The target was a DUF4258 domain-containing protein from Candidatus Woesearchaeota, possibly a single domain of it.

Target sequence: MMNIRIIKITPATVLKVFDKHNVLQEEIEQALRNGRPRIRTAGAEQYVAIGKAKDRHLTIFFRYDASTKEAEITTAYPSSEKQIKAYKKR

Starting nanobody, numbered sequentially along the chain: EVQLQASGGGLVQAGGSLRLSCAASGRISSNDFMAWFRQAPGKEREFVTAILLSSGRSSYTDSVKGRFTISRDNAKNTVYLEMNSLKPEDTAVYYCATLPGSGSARLTVSADFKYWGQGTQVTVSS

Structure prediction before any mutation:
């Protein structure tokens, strides 16, 4: 299990995910902290999580620095049924 | 500095409608959010809805989806809350607030909002 101490979201990302995907910063935080996230690597220091916020699953992309245990959010959107199934199988 | 003036509250029967207004003066950016919160007697202030001023994109708490609509008129620096199919559970003081889009802040967390209007009372009789 990845240990995320700090979730970093820039103001530009907050505006983008809200405007493009109707996703709130606190939904991202809930999904990663308390949403039972299933996390997979997507490249060097790049990761994809699927976790549950209050009413829905989110697909969350982030960079992770193992030395500082910080996750920097790059984008997030509501998970499709296909994405949920794919991540739950693992 | 921002000053907010909320208005439009009143007494209505269940099933009725009201329109709230929140006029802003001072420094408002298109990247800011404006929001409505409400506080019923004996309860904590809770998030109702927010709108991003630049795009009009909106978010709603579940209990008001389909019944409430937030909108903005940027020429007047005003947001509106159209409240339809009102229920006794909607009885509360309604507050408007602003949140700068320049910070890492949470739309549904009242403590993160810096500027608040005076409340307007909405009372829905059964």
């Amino acid at each position: 299990m990845m240990n995320i101490r700090i979730i970093k979201i820039t103001p530009a990302t907050v505006l983008k995910v809200f405007d493009k995907h109707n996703v709130l910063q606190e939904e991202i935080e809930q999904a990663l902290r308390n949403g039972r996230p299933r996390i997979r690597t997507a490249g060097a220091e790049q990761y994809v999580a699927i976790g549950k916020a209050k009413d829905r699953h989110l697909t969350i992309f982030f960079r992770y620095d193992a030395s500082t245990k910080e996750a920097e959010i790059t984008t997030a959107y509501p998970s499709s049924e296909k994405q949920i199934k794919a991540y739950k199988k693992r | 500095e921002v000053q907010l003036q909320a208005s439009g509250g009143g007494l209505v029967q269940a099933g009725g409608s009201l329109r709230l207004s929140c006029a802003a003066s001072g420094r408002i950016s298109s990247n800011d959010f404006m929001a409505w919160f409400r506080q019923a007697p004996g309860k904590e202030r809770e998030f109702v809805t927010a709108i991003l001023l630049s795009s009009g994109r909106s978010s709603y708490t579940d209990s008001v989806k389909g019944r409430f609509t937030i909108s903005r008129d940027n020429a007047k620096n005003t947001v509106y809350l159209e409240m339809n199919s009102l229920k006794p559970e909607d009885t509360a003081v309604y507050y408007c607030a602003t949140l700068p889009g320049s910070g890492s802040a949470r739309l549904t967390v009242s403590a993160d909002f810096k500027y608040w209007g005076q409340g307007t009372q909405v009372t829905v009789s059964s």

All structures and binding outcomes described here were computational predictions, not experimental measurements.

The first mutant, G101->S + G103->S, altered two CDR3 glycines, of which G101 grazed target P11 and L15, and G103 grazed P11. It was superior to the starting design by the score and became the parent. S101 settled against L15, S103 made no consistent contact, and binder S104 lost its hydrogen bond to target Q25. Added contact or a less flexible loop may have helped, although neither serine could be credited alone.

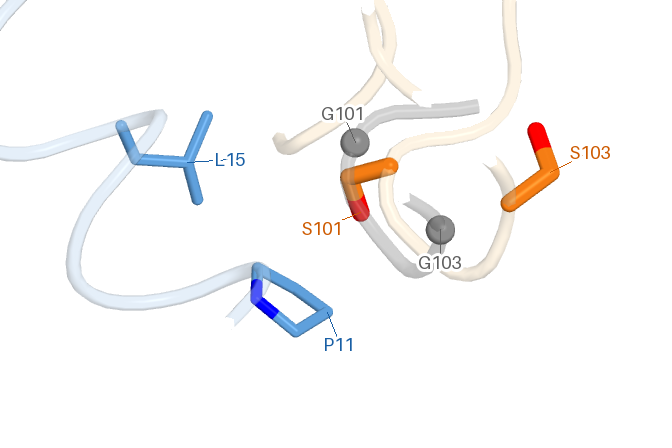
G101->S + G103->S near target P11 and L15, with old side chains gray, new ones orange and target residues blue. Only one of the repeated predictions is pictured each time, with dashes for its possible hydrogen bonds; the description keeps to bonds found in a majority of the models.

R106->Y replaced a CDR3 arginine that lay against target Q25 and E26. This mutant ranked far lower than the parent, and the model could not place it reliably. A flexible, positively charged side chain probably suited the acidic surroundings of E26 better than a rigid ring.

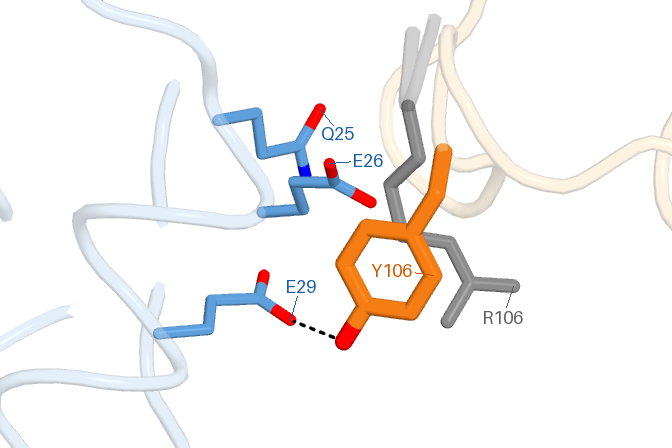
R106->Y with target Q25, E26 and E29.

In CDR2, S58->A removed a hydroxyl from a residue that only brushed target F18 and N22. The substitution was predicted to be neutral and was not retained. Alanine made the same marginal contacts, suggesting that the hydroxyl contributed little.

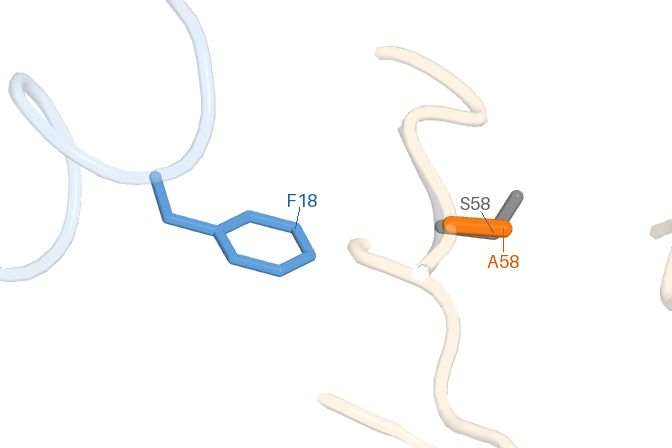
S58->A beside target F18.

L52->W + T108->H involved both loops. Binder L52 rested on target L15, F18 and D19, while T108 lay against target E26 and hydrogen-bonded to it through both backbone and side chain. By the model, the mutant was much less likely to bind. No dependable pose emerged, perhaps because one or both rings were too large for these close-fitting sites.

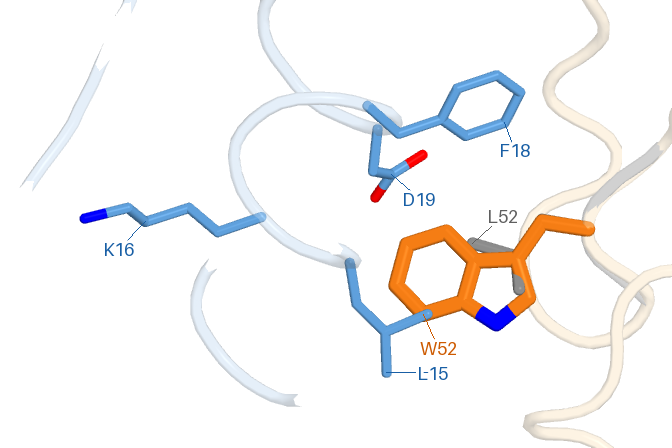
L52->W, overlaid on the parent's pose, with target L15, K16, F18 and D19.

In S59->Y + L107->D, both original residues touched target F18, and L107 also contacted L24 and formed a backbone hydrogen bond to E26. The mutant was inferior by the score. It adopted a different pose, with Y59 against target V14, L15 and F18, and the D107 backbone bonded to target K16. Placing a carboxylate on the hydrophobic F18 and L24 surface plausibly disfavored the original arrangement, though the tyrosine may have contributed.

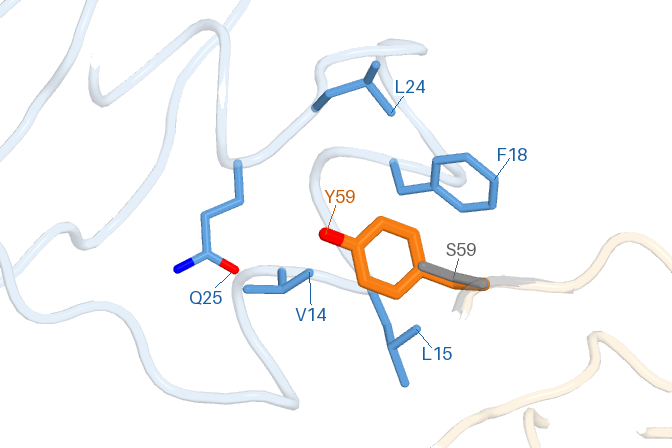
S59->Y with target V14, L15, F18, L24 and Q25, the old binder overlaid on the new pose.

A105->G + R106->K changed an alanine whose backbone bonded to target Q25 and the arginine beside Q25 and E26. The pair was predicted to be strongly deleterious, and no trustworthy complex was obtained. Keeping the positive charge was therefore not enough in this mutant: glycine may have loosened the loop, or lysine may have been a poor substitute for the broad guanidinium group.

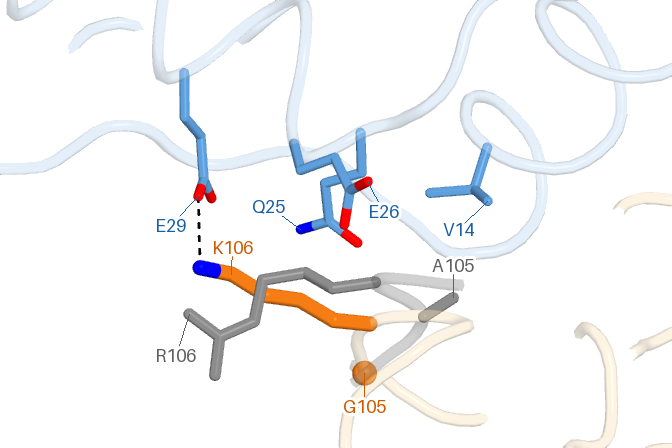
A105->G + R106->K with target V14, Q25, E26 and E29.

R106->F + L107->I exchanged the same arginine along with the leucine that covered target F18 and L24. The mutant ranked far below the parent, and its position on the target was uncertain. Loss of the arginine could have sufficed, as with tyrosine, but the branching of isoleucine near the backbone might also have disturbed the fit.

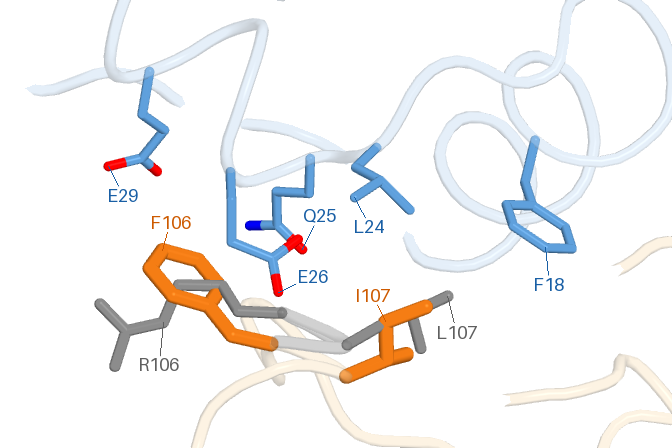
R106->F + L107->I with target F18, L24, Q25, E26 and E29.

S59->Q + S101->M lengthened two serines, which touched target F18 and L15, respectively. The model judged this mutant less likely to bind. Yet Q59 reached target F18, N22 and L24 and hydrogen-bonded to both the backbone and side chain of N22, while M101 contacted P11 and L15. These richer contacts did not explain the decline.

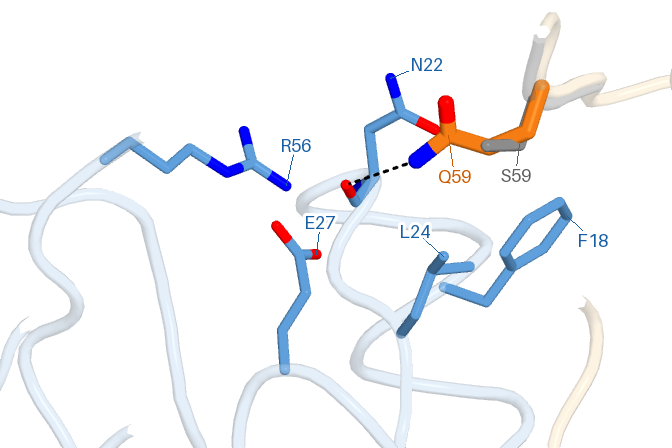
S59->Q with target F18, N22, L24, E27 and R56.

S104->Y placed an aromatic ring at a CDR3 position that only skimmed target Q25. The substitution was predicted to be deleterious. Tyrosine likewise made only a glancing contact with Q25, so it apparently added bulk without finding a surface to cover.

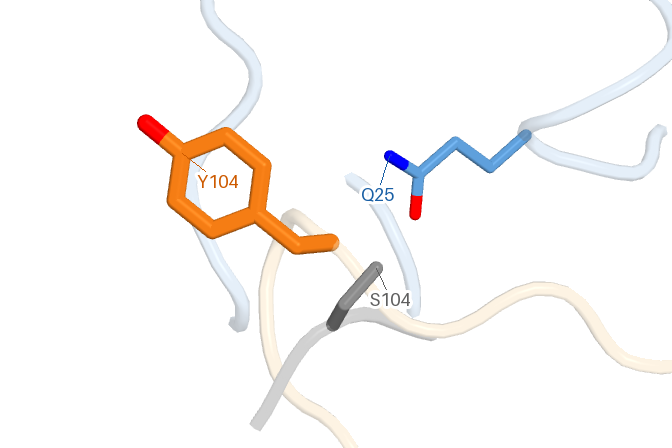
S104->Y near target Q25.

S59->R substituted the CDR2 serine that touched target F18. The mutant ranked higher and became the parent. R59 lay across target F18 and L24, hydrogen-bonded to the N22 backbone and formed a salt bridge with E27. Arginine offered a long aliphatic stem for the hydrophobic surface and a charged tip for the acid beyond it, which seemingly outweighed the nearby positive charge of target R56.

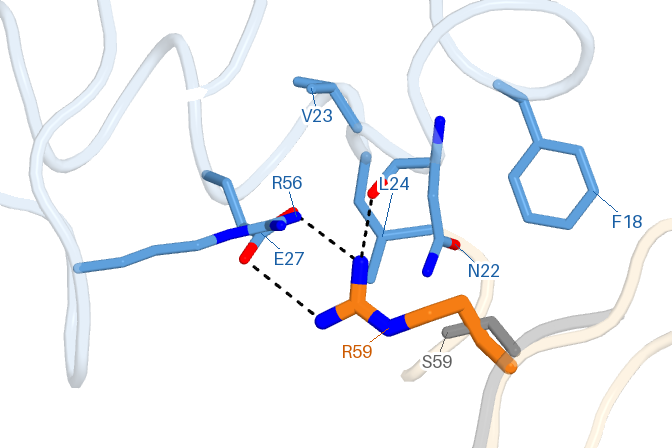
S59->R with target F18, N22, V23, L24, E27 and R56.

R59->T + R106->F replaced that new arginine together with R106, which in this parent contacted target E26. The mutant was greatly inferior by the score. T59 kept only the F18 contact, while F106 lay against target Q25, E26 and E29. Binder A105 also lost its bond to Q25, and L107 its contact with L24. Removing two positive charges facing an acidic stretch was a likely cause, but their separate effects were unresolved.

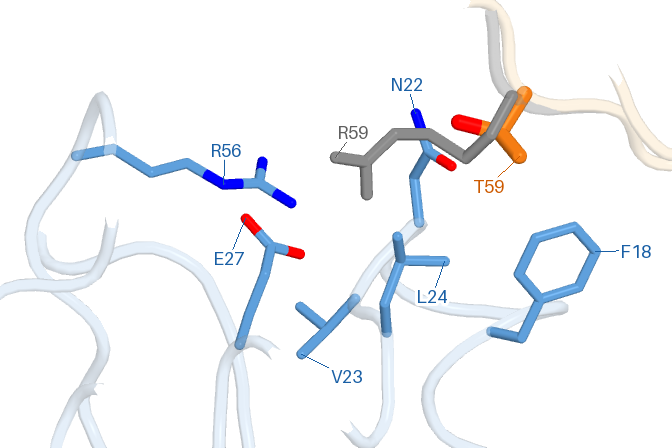
R59->T with target F18, N22, V23, L24, E27 and R56.

S58->A was then made in the R59 parent, where the serine still lay at the fringe of target F18 and N22. Its rank was essentially unchanged, and the parent was kept. Alanine remained peripheral, and although binder R106 regained contact with target Q25, this brought no evident benefit.

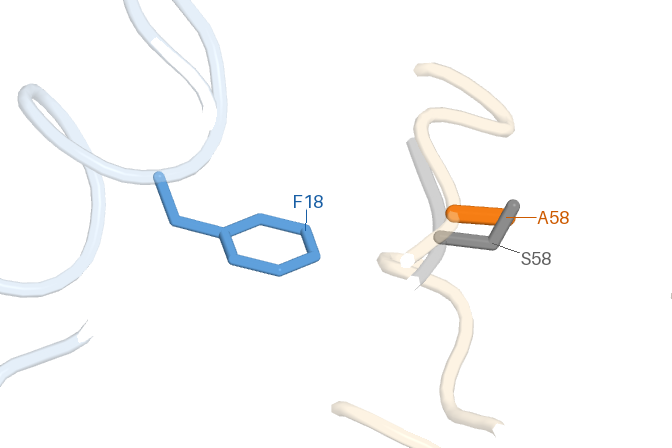
S58->A next to target F18.

S101->V + A105->T introduced branched side chains at two CDR3 positions, where S101 touched target L15 and the A105 backbone bonded to target Q25. By the model, this mutant was more likely to bind, and it was adopted as the parent. V101 contacted target P11, V14 and L15, while T105 added contact with V14 and preserved the Q25 bond. Together they probably covered the hydrophobic face of this helix more completely, though neither was tested singly.

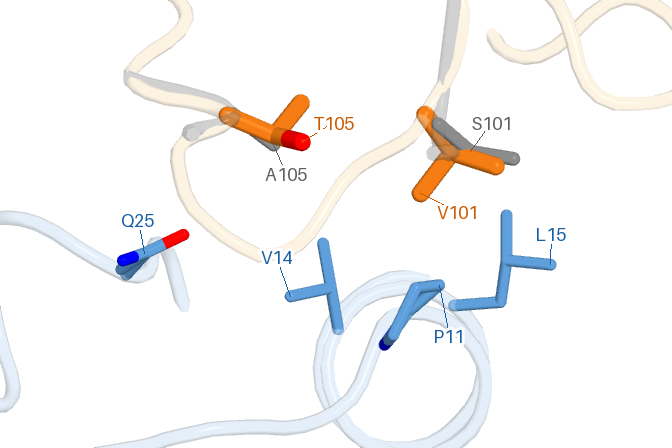
S101->V + A105->T with target P11, V14, L15 and Q25.

S102->V + T108->S altered a serine loosely adjacent to target P11, V14 and Q25, and the threonine that both rested on and hydrogen-bonded to E26. The combination was predicted to be highly deleterious. V102 merely grazed P11, and S108 kept the hydrogen bonds but lost the packing. Binder R59 gained contact with target N22, but R106 lost E26, and S103 lost a backbone bond to Q25 that it made in the parent. The missing threonine methyl, or a loop displaced by valine, could have been responsible.

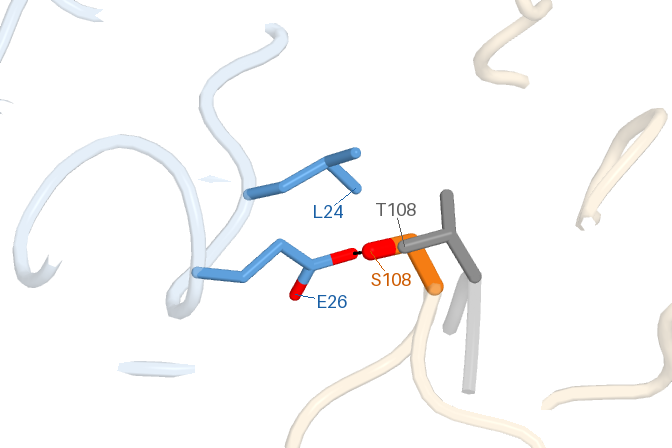
T108->S with target L24 and E26.

R57->Y + S102->D paired the same peripheral serine with a CDR2 arginine that contacted target F18 and D19 and bonded to the D19 backbone. This mutant ranked much lower, with no reliable placement on the target. Both substitutions made the binder more negative, which may have been unfavorable against a site containing D19, E26 and E27.

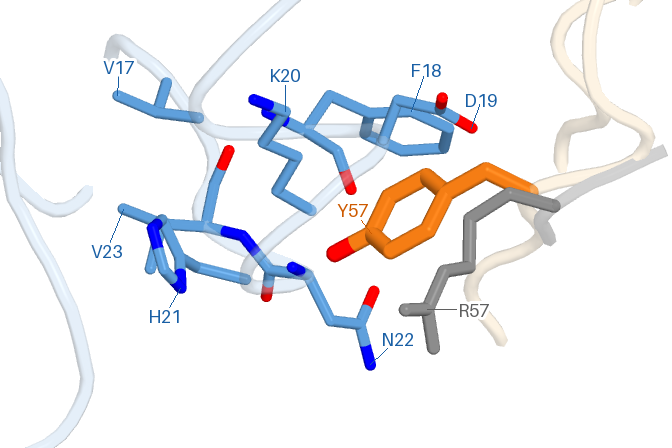
R57->Y, overlaid on the parent's pose, with target residues including F18, D19, K20 and N22.

R59->S + V101->L reverted the arginine that engaged target F18, N22, L24 and E27, and enlarged the valine against P11, V14 and L15. The model found it far less likely to bind and gave no credible pose. Because earlier parents had docked with S59, loss of the salt bridge may not have been the whole cause; leucine might also have crowded the helix.

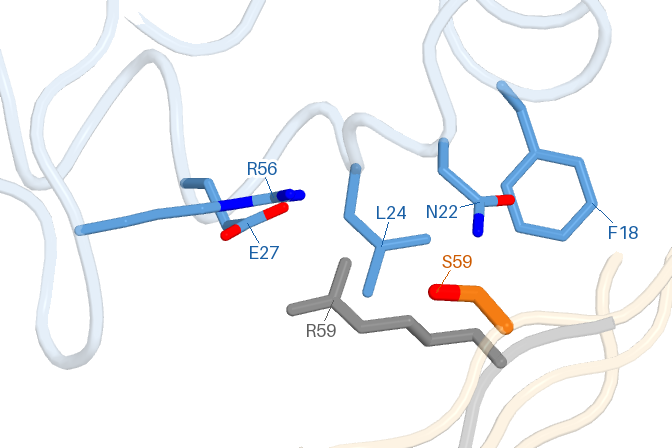
R59->S with target F18, N22, L24, E27 and R56.

R59->Y changed only the arginine that spanned target F18 and L24, bonded to N22 and paired with E27. The mutant was far inferior by the score. Y59 contacted only target V14, and binder R57 lost its bond to the D19 backbone. Tyrosine could not supply the salt bridge and apparently did not fit the same site.

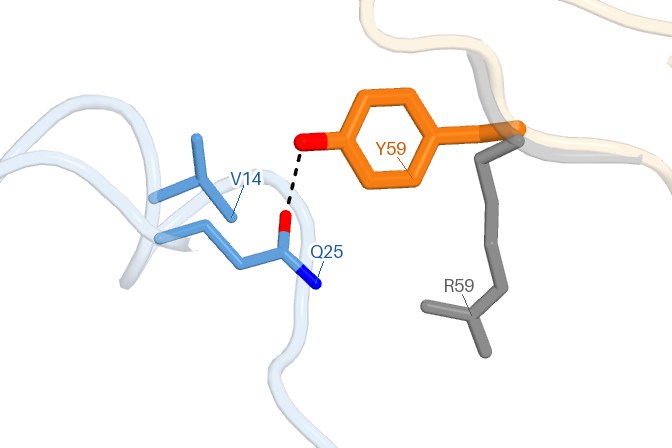
R59->Y with target V14 and Q25, the old binder overlaid on the new pose.

S103->G restored the starting residue at a position whose backbone now bonded to target Q25. The reversion was predicted to be strongly deleterious. G103 had no persistent target contact. Since the lost bond came from the backbone, serine probably acted by holding the loop in a suitable shape in this parent.

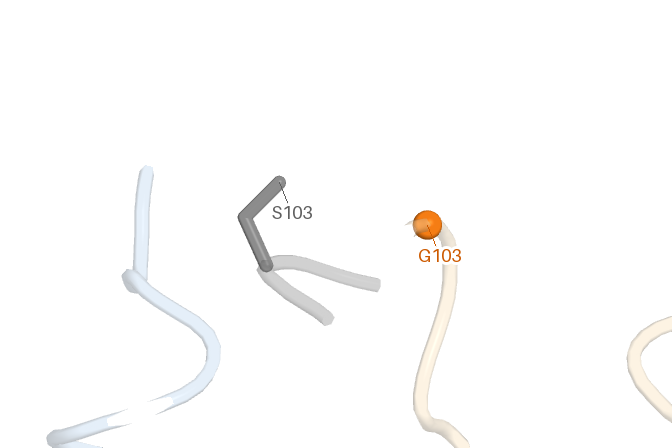
S103->G, with the old binder overlaid on the new pose and no target residue close enough to be drawn.

The best design overall carried S59->R + G101->V + G103->S + A105->T. It ranked far higher than the starting nanobody, and its interface was predicted with confidence.

Final sequence: EVQLQASGGGLVQAGGSLRLSCAASGRISSNDFMAWFRQAPGKEREFVTAILLSSGRSRYTDSVKGRFTISRDNAKNTVYLEMNSLKPEDTAVYYCATLPVSSSTRLTVSADFKYWGQGTQVTVSS

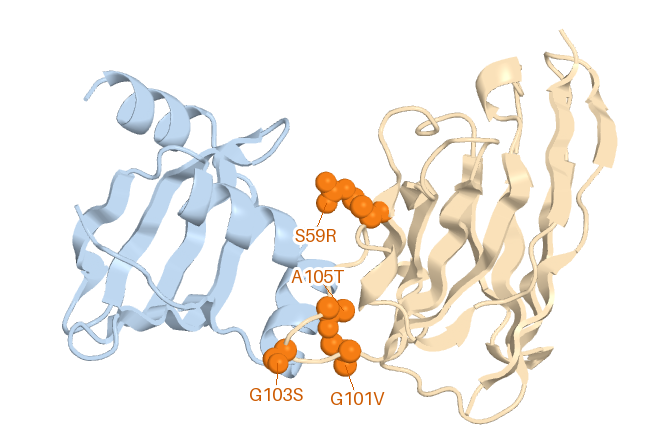
The final complex, with the target pale blue, the binder pale orange and side chains that differ from the start shown as orange spheres.

Taken together, the predictions favored a binder that covered the hydrophobic surface formed by target P11, V14, L15, F18 and L24 while engaging the polar residues around it. Binder N31, F33, L52 and L107 provided much of this cover, supplemented by compact, branched side chains at 101 and 105. Arginine was preferred at binder 59, where it could span F18 and L24 to reach E27, and at 106 beside E26. Binder S55 and R57 held target D19, while backbone bonds from 103, 105, 107 and 108 secured Q25 and E26, with serine favored at 103 and threonine at 108. Position 58 accepted serine or alanine.

The predictions argued against tyrosine at binder 59, 104 or 106 and glycine at 103. Less certainly, since these substitutions were only made in pairs, they disfavored rings at 52, 57 and 108, acids at 102 and 107, and longer side chains at 101.